# Design review: a minibinder for a Tox-MPTase3 domain-containing protein

The target was a Tox-MPTase3 domain-containing protein from Pseudomonadota.

Target sequence: MQLSDDTAKKFPKMLYYVKINMPQVAEVQKIVNAIQKLAGKTTKETIKNALKWGQGPTITVVKNLRCAGKKAYGCYTWNSNELRVDEKLVRDFEAGKGLVSMKNGKQVYLLGVTILHELTHWADAQDGVDDEVPGDPSNEEGEAYEKGVYGEVLG

Starting minibinder: EDILSRFGSSPRDRRDARLFLHLAGYLASSGDPRAAAVFGAPPSSGPVVELDEDDPEFQRFLRELD

Predicted structure:
Amino acid sequence: MQLSDDTAKKFPKMLYYVKINMPQVAEVQKIVNAIQKLAGKTTKETIKNALKWGQGPTITVVKNLRCAGKKAYGCYTWNSNELRVDEKLVRDFEAGKGLVSMKNGKQVYLLGVTILHELTHWADAQDGVDDEVPGDPSNEEGEAYEKGVYGEVLG
Amino acid sequence: EDILSRFGSSPRDRRDARLFLHLAGYLASSGDPRAAAVFGAPPSSGPVVELDEDDPEFQRFLRELD
């Protein structure tokens, strides 16, 4: 994944996170398998390459991010090479905040979950022209909404 | 609850976000330093999402990753 020079200067802990920490999860088989399973028709190699610094989508930080008119932590612009994340979420991460607690008491960084969730959408879009064609009922529920909202408004 | 709604409005986006949150919590406690570097946070106060580790959908998802 990539950051613009401006984003990297503005959010140094996010830079380290995306440049150093995120590429390490390419070796965590359950994470790669999860992204592939939720994306559907992409390869593990595509996912692993996207996690490398300097390859795959660019993460863009957006003030007061809204997706489909609703507040969101992140969204994927259909057919783009861009993952968008909310600026407040990034600022909270920079401050050592932006945690969510699970029932078992474990806490996780929302930024990481957000980025990998949006990477799933990017990976789904990488399987080519067939995935852009309407007709798959399981994909149409999610992708049809995204295509109707994100592709026209953001694209 | 507010957390899940911020991942998207579609049932698929909320389901996928819920499964990723479950997986992040599971792997943060797995002892793998690479997963801990991305997901693991020190114990602290913060908003709570009540996700049950025994959730049948997550347990099925987790088995299918192996």
């Amino acid at each position: 994944m990539q950051l613009s020079d401006d984003t990297a200067k503005k959010f140094p802990k996010m830079l380290y996170y995306v440049k150093i920490n995120m590429p390490q999860v390419a070796e965590v088989q359950k994470i790669v398998n999860a992204i592939q399973k939720l994306a559907g028709k992409t390869t593990k190699e595509t996912i692993k390459n996207a996690l490398k610094w300097g390859q795959g989508p660019t993460i863009t930080v957006v003030k007061n991010l809204r997706c489909a008119g609703k507040k969101a932590y992140g969204c994927y612009t259909w057919n783009s090479n861009e993952l968008r994340v909310d600026e407040k979420l990034v600022r909270d991460f920079e401050a050592g905040k932006g945690l969510v607690s699970m029932k078992n008491g474990k806490q996780v960084y929302l930024l990481g979950v957000t980025i990998l969730h949006e990477l799933t959408h990017w990976a789904d879009a990488q399987d080519g022209v067939d995935d852009e064609v309407p007709g798959d009922p399981s994909n149409e529920e999610g992708e049809a909404y995204e295509k109707g909202v994100y592709g026209e408004v953001l694209g | 609850e507010d957390i899940l709604s911020r991942f998207g409005s579609s049932p698929r986006d909320r389901r996928d976000a819920r499964l990723f949150l479950h997986l992040a919590g599971y792997l943060a406690s797995s002892g793998d330093p690479r997963a801990a570097a991305v997901f693991g946070a020190p114990p602290s106060s913060g908003p709570v999402v009540e996700l049950d580790e025994d959730d049948p959908e997550f347990q099925r998802f987790l088995r299918e990753l192996d």

All structures and binding effects described here were predicted by computation, not measured.

## Contacts around the target's Leu38, Gln107 and Tyr73

The first candidate was Asp16Arg in binder helix 2, where the aspartate lay against the target's Leu38. Its affinity was estimated to be close to that of the starting design, which was retained. Arginine hydrogen-bonded to the Leu38 backbone but gave up the packing contact, so gain and loss may have cancelled.

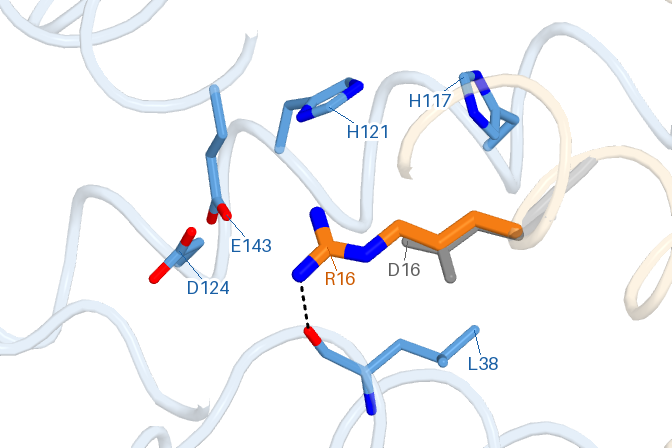
Asp16Arg near target Leu38, His117, His121, Asp124 and Glu143, with the old side chain gray, the new one orange and target residues blue. These views use one predicted model apiece and draw its polar contacts as dashes; the discussion ignores those that don't recur across predictions.

Gly40Ala changed a binder loop residue that only grazed the target's Gln107 and Tyr109. The candidate was predicted to outperform the starting design and became the best design so far. Alanine made equally little contact, while neighboring contacts shifted: the target's Val108 now met binder Ala41 instead of Phe39. The contacts did not explain the gain, though alanine may have stiffened the loop.

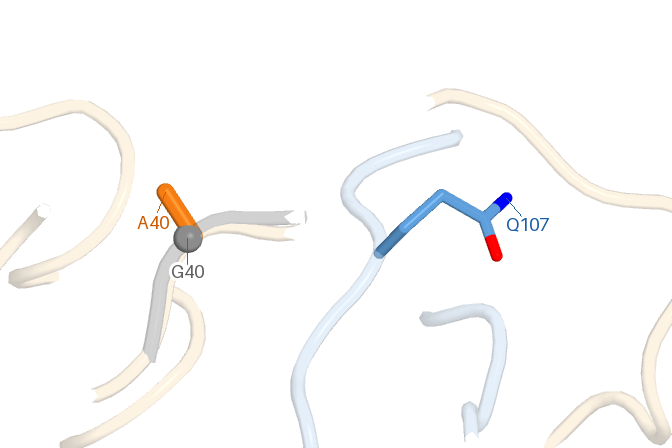
Gly40Ala beside target Gln107.

Phe7Ser, in binder helix 1, replaced a ring that rested on the target's Tyr73, Leu110, Val113 and Thr114, with a backbone hydrogen bond to Gly155. The mutation left predicted affinity about as it was and was not kept. Serine only brushed the target's Tyr73 and His117. Binder Ile3 picked up the Leu110 contact, perhaps compensating in part.

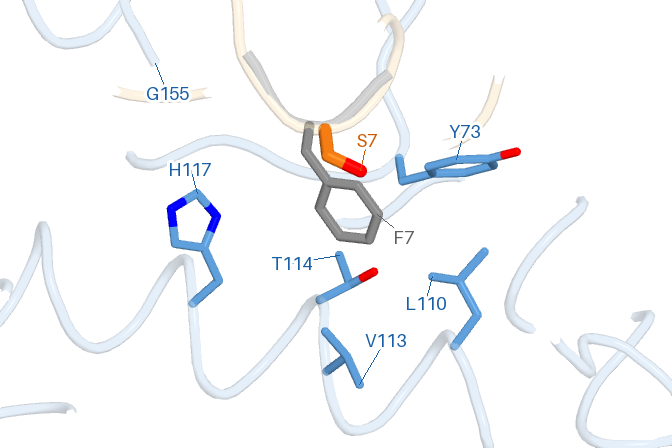
Phe7Ser with target Tyr73, Leu110, Val113, Thr114, His117 and Gly155.

## The middle of binder helix 2 and nearby helix 3

Ala24Arg+Ala37Lys altered two binder alanines. Ala24, in helix 2, lightly touched the target's Val108 and Val113, while Ala37, in helix 3, lay against its Asn21. In the model, the pair appeared to impair binding severely, and it was dropped. The binder could not be placed reliably, and this candidate alone could not show which mutation was responsible.

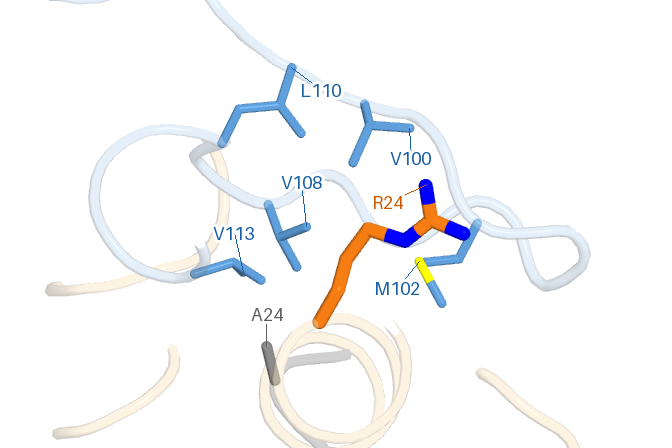
Ala24Arg from the double mutant, laid onto the earlier design's pose, with target Val100, Met102, Val108, Leu110 and Val113.

Ala24Arg was then tried alone, at the same spot beside the target's Val108 and Val113. Its affinity was estimated to be far below that of the best design so far, and it too was dropped. Again no dependable bound structure emerged. A long, charged side chain probably could not fit among these hydrophobic residues. Arginine was enough to cause the loss, leaving the effect of Ala37Lys unknown.

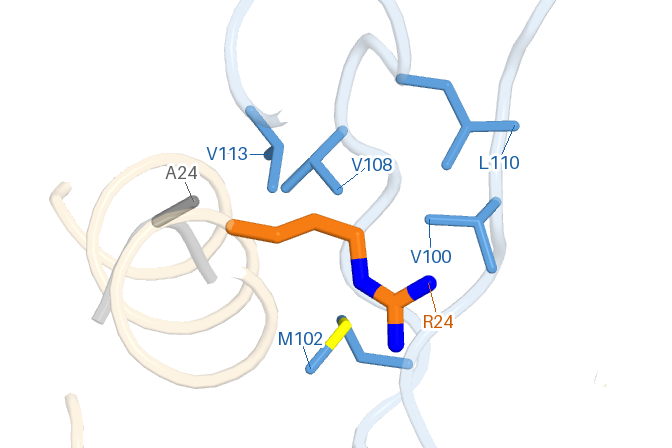
Ala24Arg alone, laid onto the earlier design's pose, with target Val100, Met102, Val108, Leu110 and Val113.

Leu21Ala shortened a binder side chain that contacted the target's Val100, Met102 and Val113. The candidate was expected to roughly match the best design so far as a binder and was not adopted. Alanine kept only the Val113 contact, which suggested that leucine's extra reach contributed little.

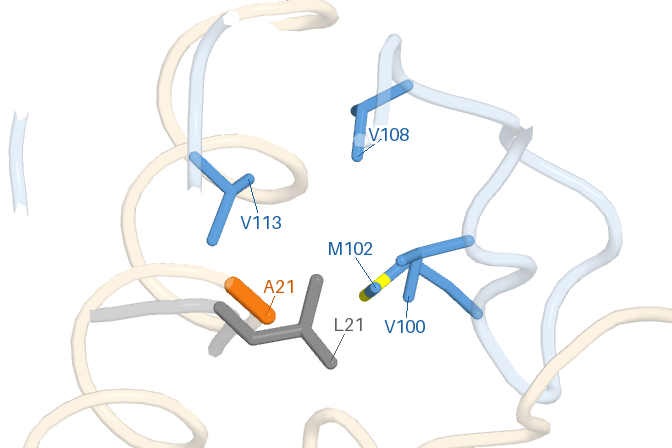
Leu21Ala facing target Val100, Met102, Val108 and Val113.

## The binder's C-terminus

Asp66Arg reversed the charge of the binder's terminal side chain, which formed a salt bridge with the target's Lys30. Predicted affinity stayed about the same, and the mutation was set aside. Arginine put a positive charge near the lysine without an evident penalty, perhaps because a flexible chain end lets water screen the charges.

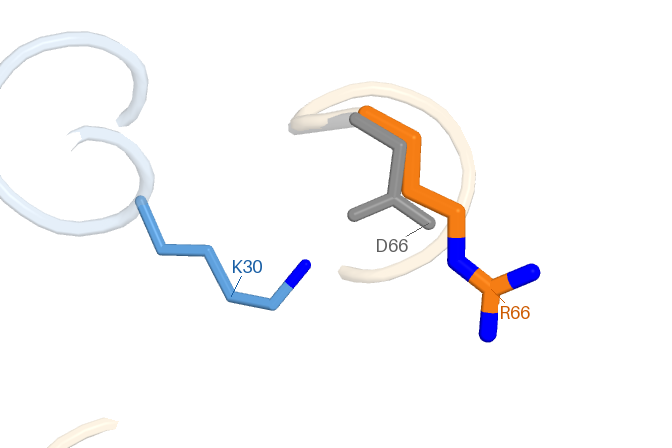
Asp66Arg beside target Lys30.

Asp66Glu lengthened the acidic partner in that same salt bridge. As modelled, it appeared to leave binding unaffected, so aspartate stayed. Glutamate hardly reached the target's Lys30. Both substitutions had now removed the bridge at no clear cost, implying that it mattered little.

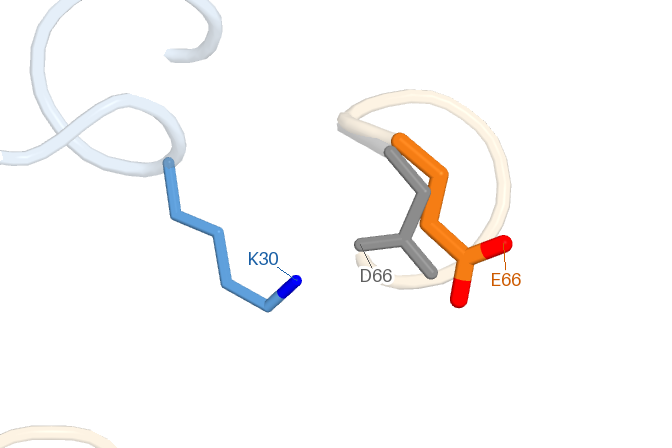
Asp66Glu beside target Lys30.

## Contacts around the target's Leu38, Tyr17 and Tyr73

Asp16Tyr returned to the binder aspartate lying against the target's Leu38. Its affinity was estimated to be higher than that of the best design so far, and it was carried forward with Gly40Ala. Tyrosine hydrogen-bonded to the Leu38 backbone, as arginine had, but also kept the packing contact. That combination of a nonpolar ring and a polar tip probably explained the difference.

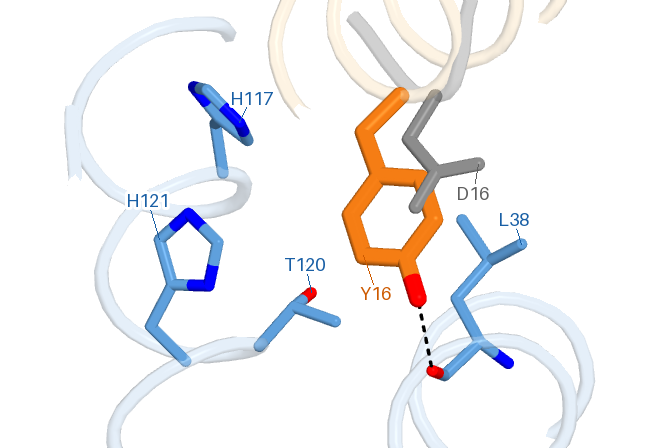
Asp16Tyr with target Leu38, His117, Thr120 and His121.

Val38Ile enlarged a residue in binder helix 3 that nestled among the target's Tyr17, Asn21, Met22 and Val25 and hydrogen-bonded to Tyr17 through its backbone. The candidate was predicted to bind about as well as the best design so far and was not kept. Isoleucine reproduced those contacts, so its extra carbon seemed to find nothing new.

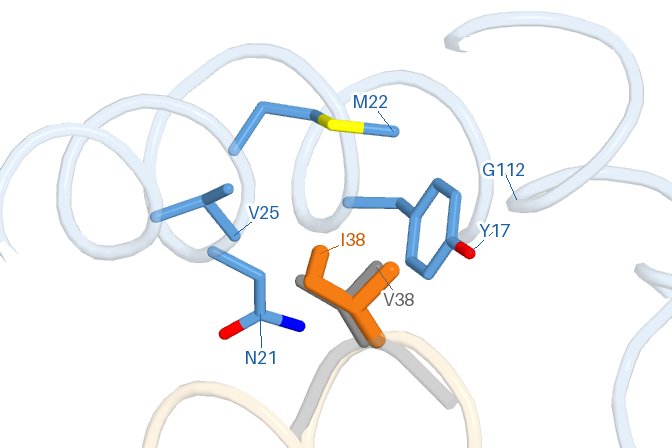
Val38Ile among target Tyr17, Asn21, Met22, Val25 and Gly112.

Phe7Ile revisited the helix 1 ring, which now contacted the target's Tyr73, Leu110, Val113, Thr114 and His117. It weakened predicted affinity and was discarded. Of those partners, isoleucine retained only Leu110 and His117. Lost packing was an insufficient explanation, since serine had touched even less without a penalty in an earlier design. The branched side chain may have fitted awkwardly, but the contacts did not settle this.

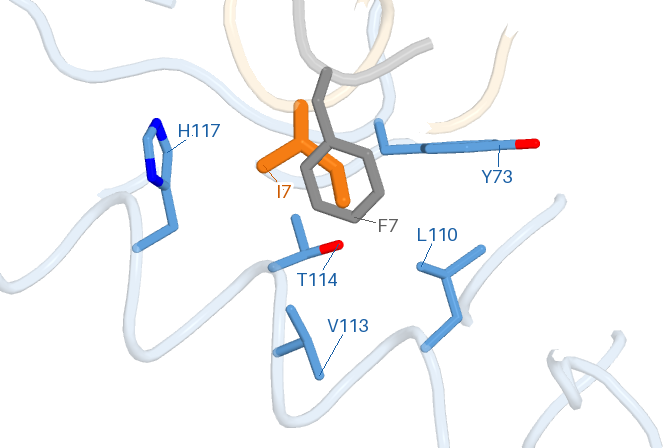
Phe7Ile with target Tyr73, Leu110, Val113, Thr114 and His117.

Arg6Phe replaced a binder arginine that lay along the target's Lys71, Ala72 and Tyr73, made a backbone hydrogen bond with Tyr73 and formed a salt bridge with Asp86. In the model it appeared to make little difference to binding, and arginine stayed. Phenylalanine preserved everything but the salt bridge, suggesting that the charge was dispensable.

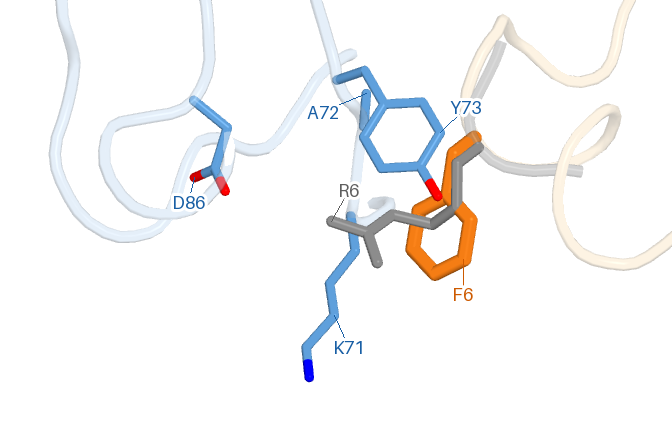
Arg6Phe near target Lys71, Ala72, Tyr73 and Asp86.

## Binder helix 4

Leu65Met changed a binder leucine that sat against the target's Lys30, Asn33 and Ala34, its backbone hydrogen-bonded to Asn33. Affinity was estimated to be lower than that of the best design so far, so leucine was retained. Methionine kept those contacts and reached the target's Lys37, while binder Glu64 lost its packing against that lysine. The contacts gave no clear explanation, although methionine's greater flexibility may have carried a cost.

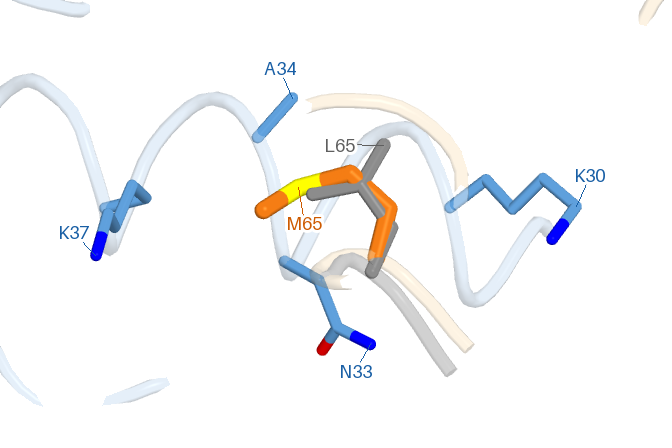
Leu65Met with target Lys30, Asn33, Ala34 and Lys37.

Phe61Leu removed a binder ring that covered the target's Ala34, Lys37 and Leu38. The best design so far was predicted to remain the better binder, and the candidate was dropped. Leucine reached only Lys37, and binder Leu62 lost contact with the target's Lys30. The broad ring was probably needed to span this face of the target helix.

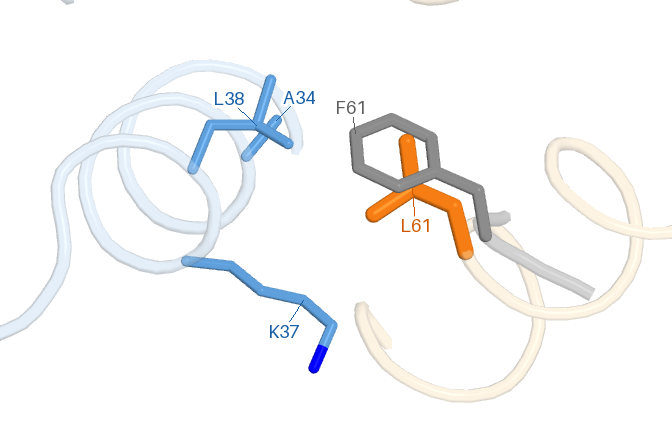
Phe61Leu against target Ala34, Lys37 and Leu38.

## Binder helices 2 and 3 against the target's helices and strands

Phe20Trp enlarged the helix 2 ring lodged among the target's Ile35, Leu38, Leu116, His117 and Thr120. It improved predicted affinity and joined the best design so far. Tryptophan extended the packing to the target's Ile31 and Ala34 and hydrogen-bonded to Thr120. The larger ring probably filled this mostly hydrophobic pocket better, with its ring NH suited to the threonine. Binder Arg12 also gained a salt bridge with the target's Asp124.

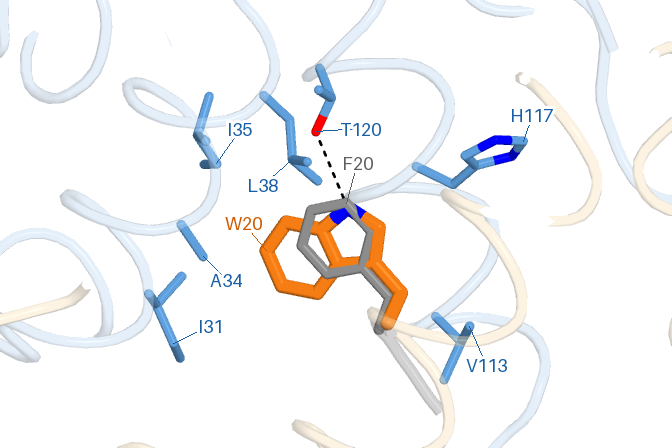
Phe20Trp among target Ile31, Ala34, Ile35, Leu38, Val113, His117 and Thr120.

Gly25Ile+Arg34Ala changed both binder helices. Gly25, in helix 2, scarcely touched the target's Met102, Lys106 and Val108, while Arg34, in helix 3, rested against its Gln24 and Glu27. As modelled, the pair appeared to enhance binding, and both mutations were kept. Isoleucine made firm contact with the residues that glycine had only approached, alanine retained Gln24, and binder Glu50 gained a salt bridge with the target's Lys103. Filling the gap at position 25 was a plausible reason, but neither mutation was tried alone, so neither could take the credit.

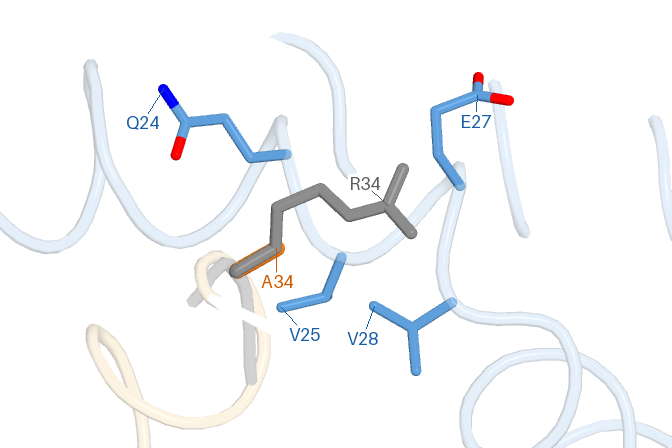
Arg34Ala, from the double mutant, near target Gln24, Val25, Glu27 and Val28.

## The interface as a whole

The best design overall carried Asp16Tyr+Phe20Trp+Gly25Ile+Arg34Ala+Gly40Ala. It was predicted to bind far better than the starting design, with a confidently modelled interface.

Final minibinder: EDILSRFGSSPRDRRYARLWLHLAIYLASSGDPAAAAVFAAPPSSGPVVELDEDDPEFQRFLRELD

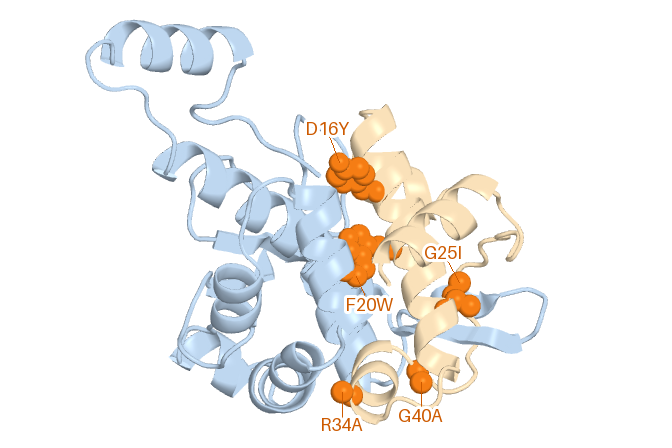
The whole final complex, with the target pale blue, the binder pale orange and side chains that differ from the start shown as orange spheres.

The predictions favored aromatic side chains around the target's Leu38: tryptophan at binder position 20 to fill the pocket and bond to Thr120, tyrosine at 16 to combine packing with a bond to the target backbone, and phenylalanine at 61 to cover Ala34, Lys37 and Leu38. They also favored alanine at 40 and, as a pair, isoleucine at 25 with alanine at 34. Binder Phe39, Ala41, Pro47 and Val49 made backbone hydrogen bonds to the target's strands but were never varied.

Binder positions 6, 21, 38 and 66 tolerated the substitutions tried, and the salt bridges at 6 and 66 appeared expendable. The predictions argued against isoleucine at 7, leucine at 61 and methionine at 65. Most strongly, they favored keeping a small, nonpolar alanine at 24 and avoiding arginine there, facing the target's Val108 and Val113.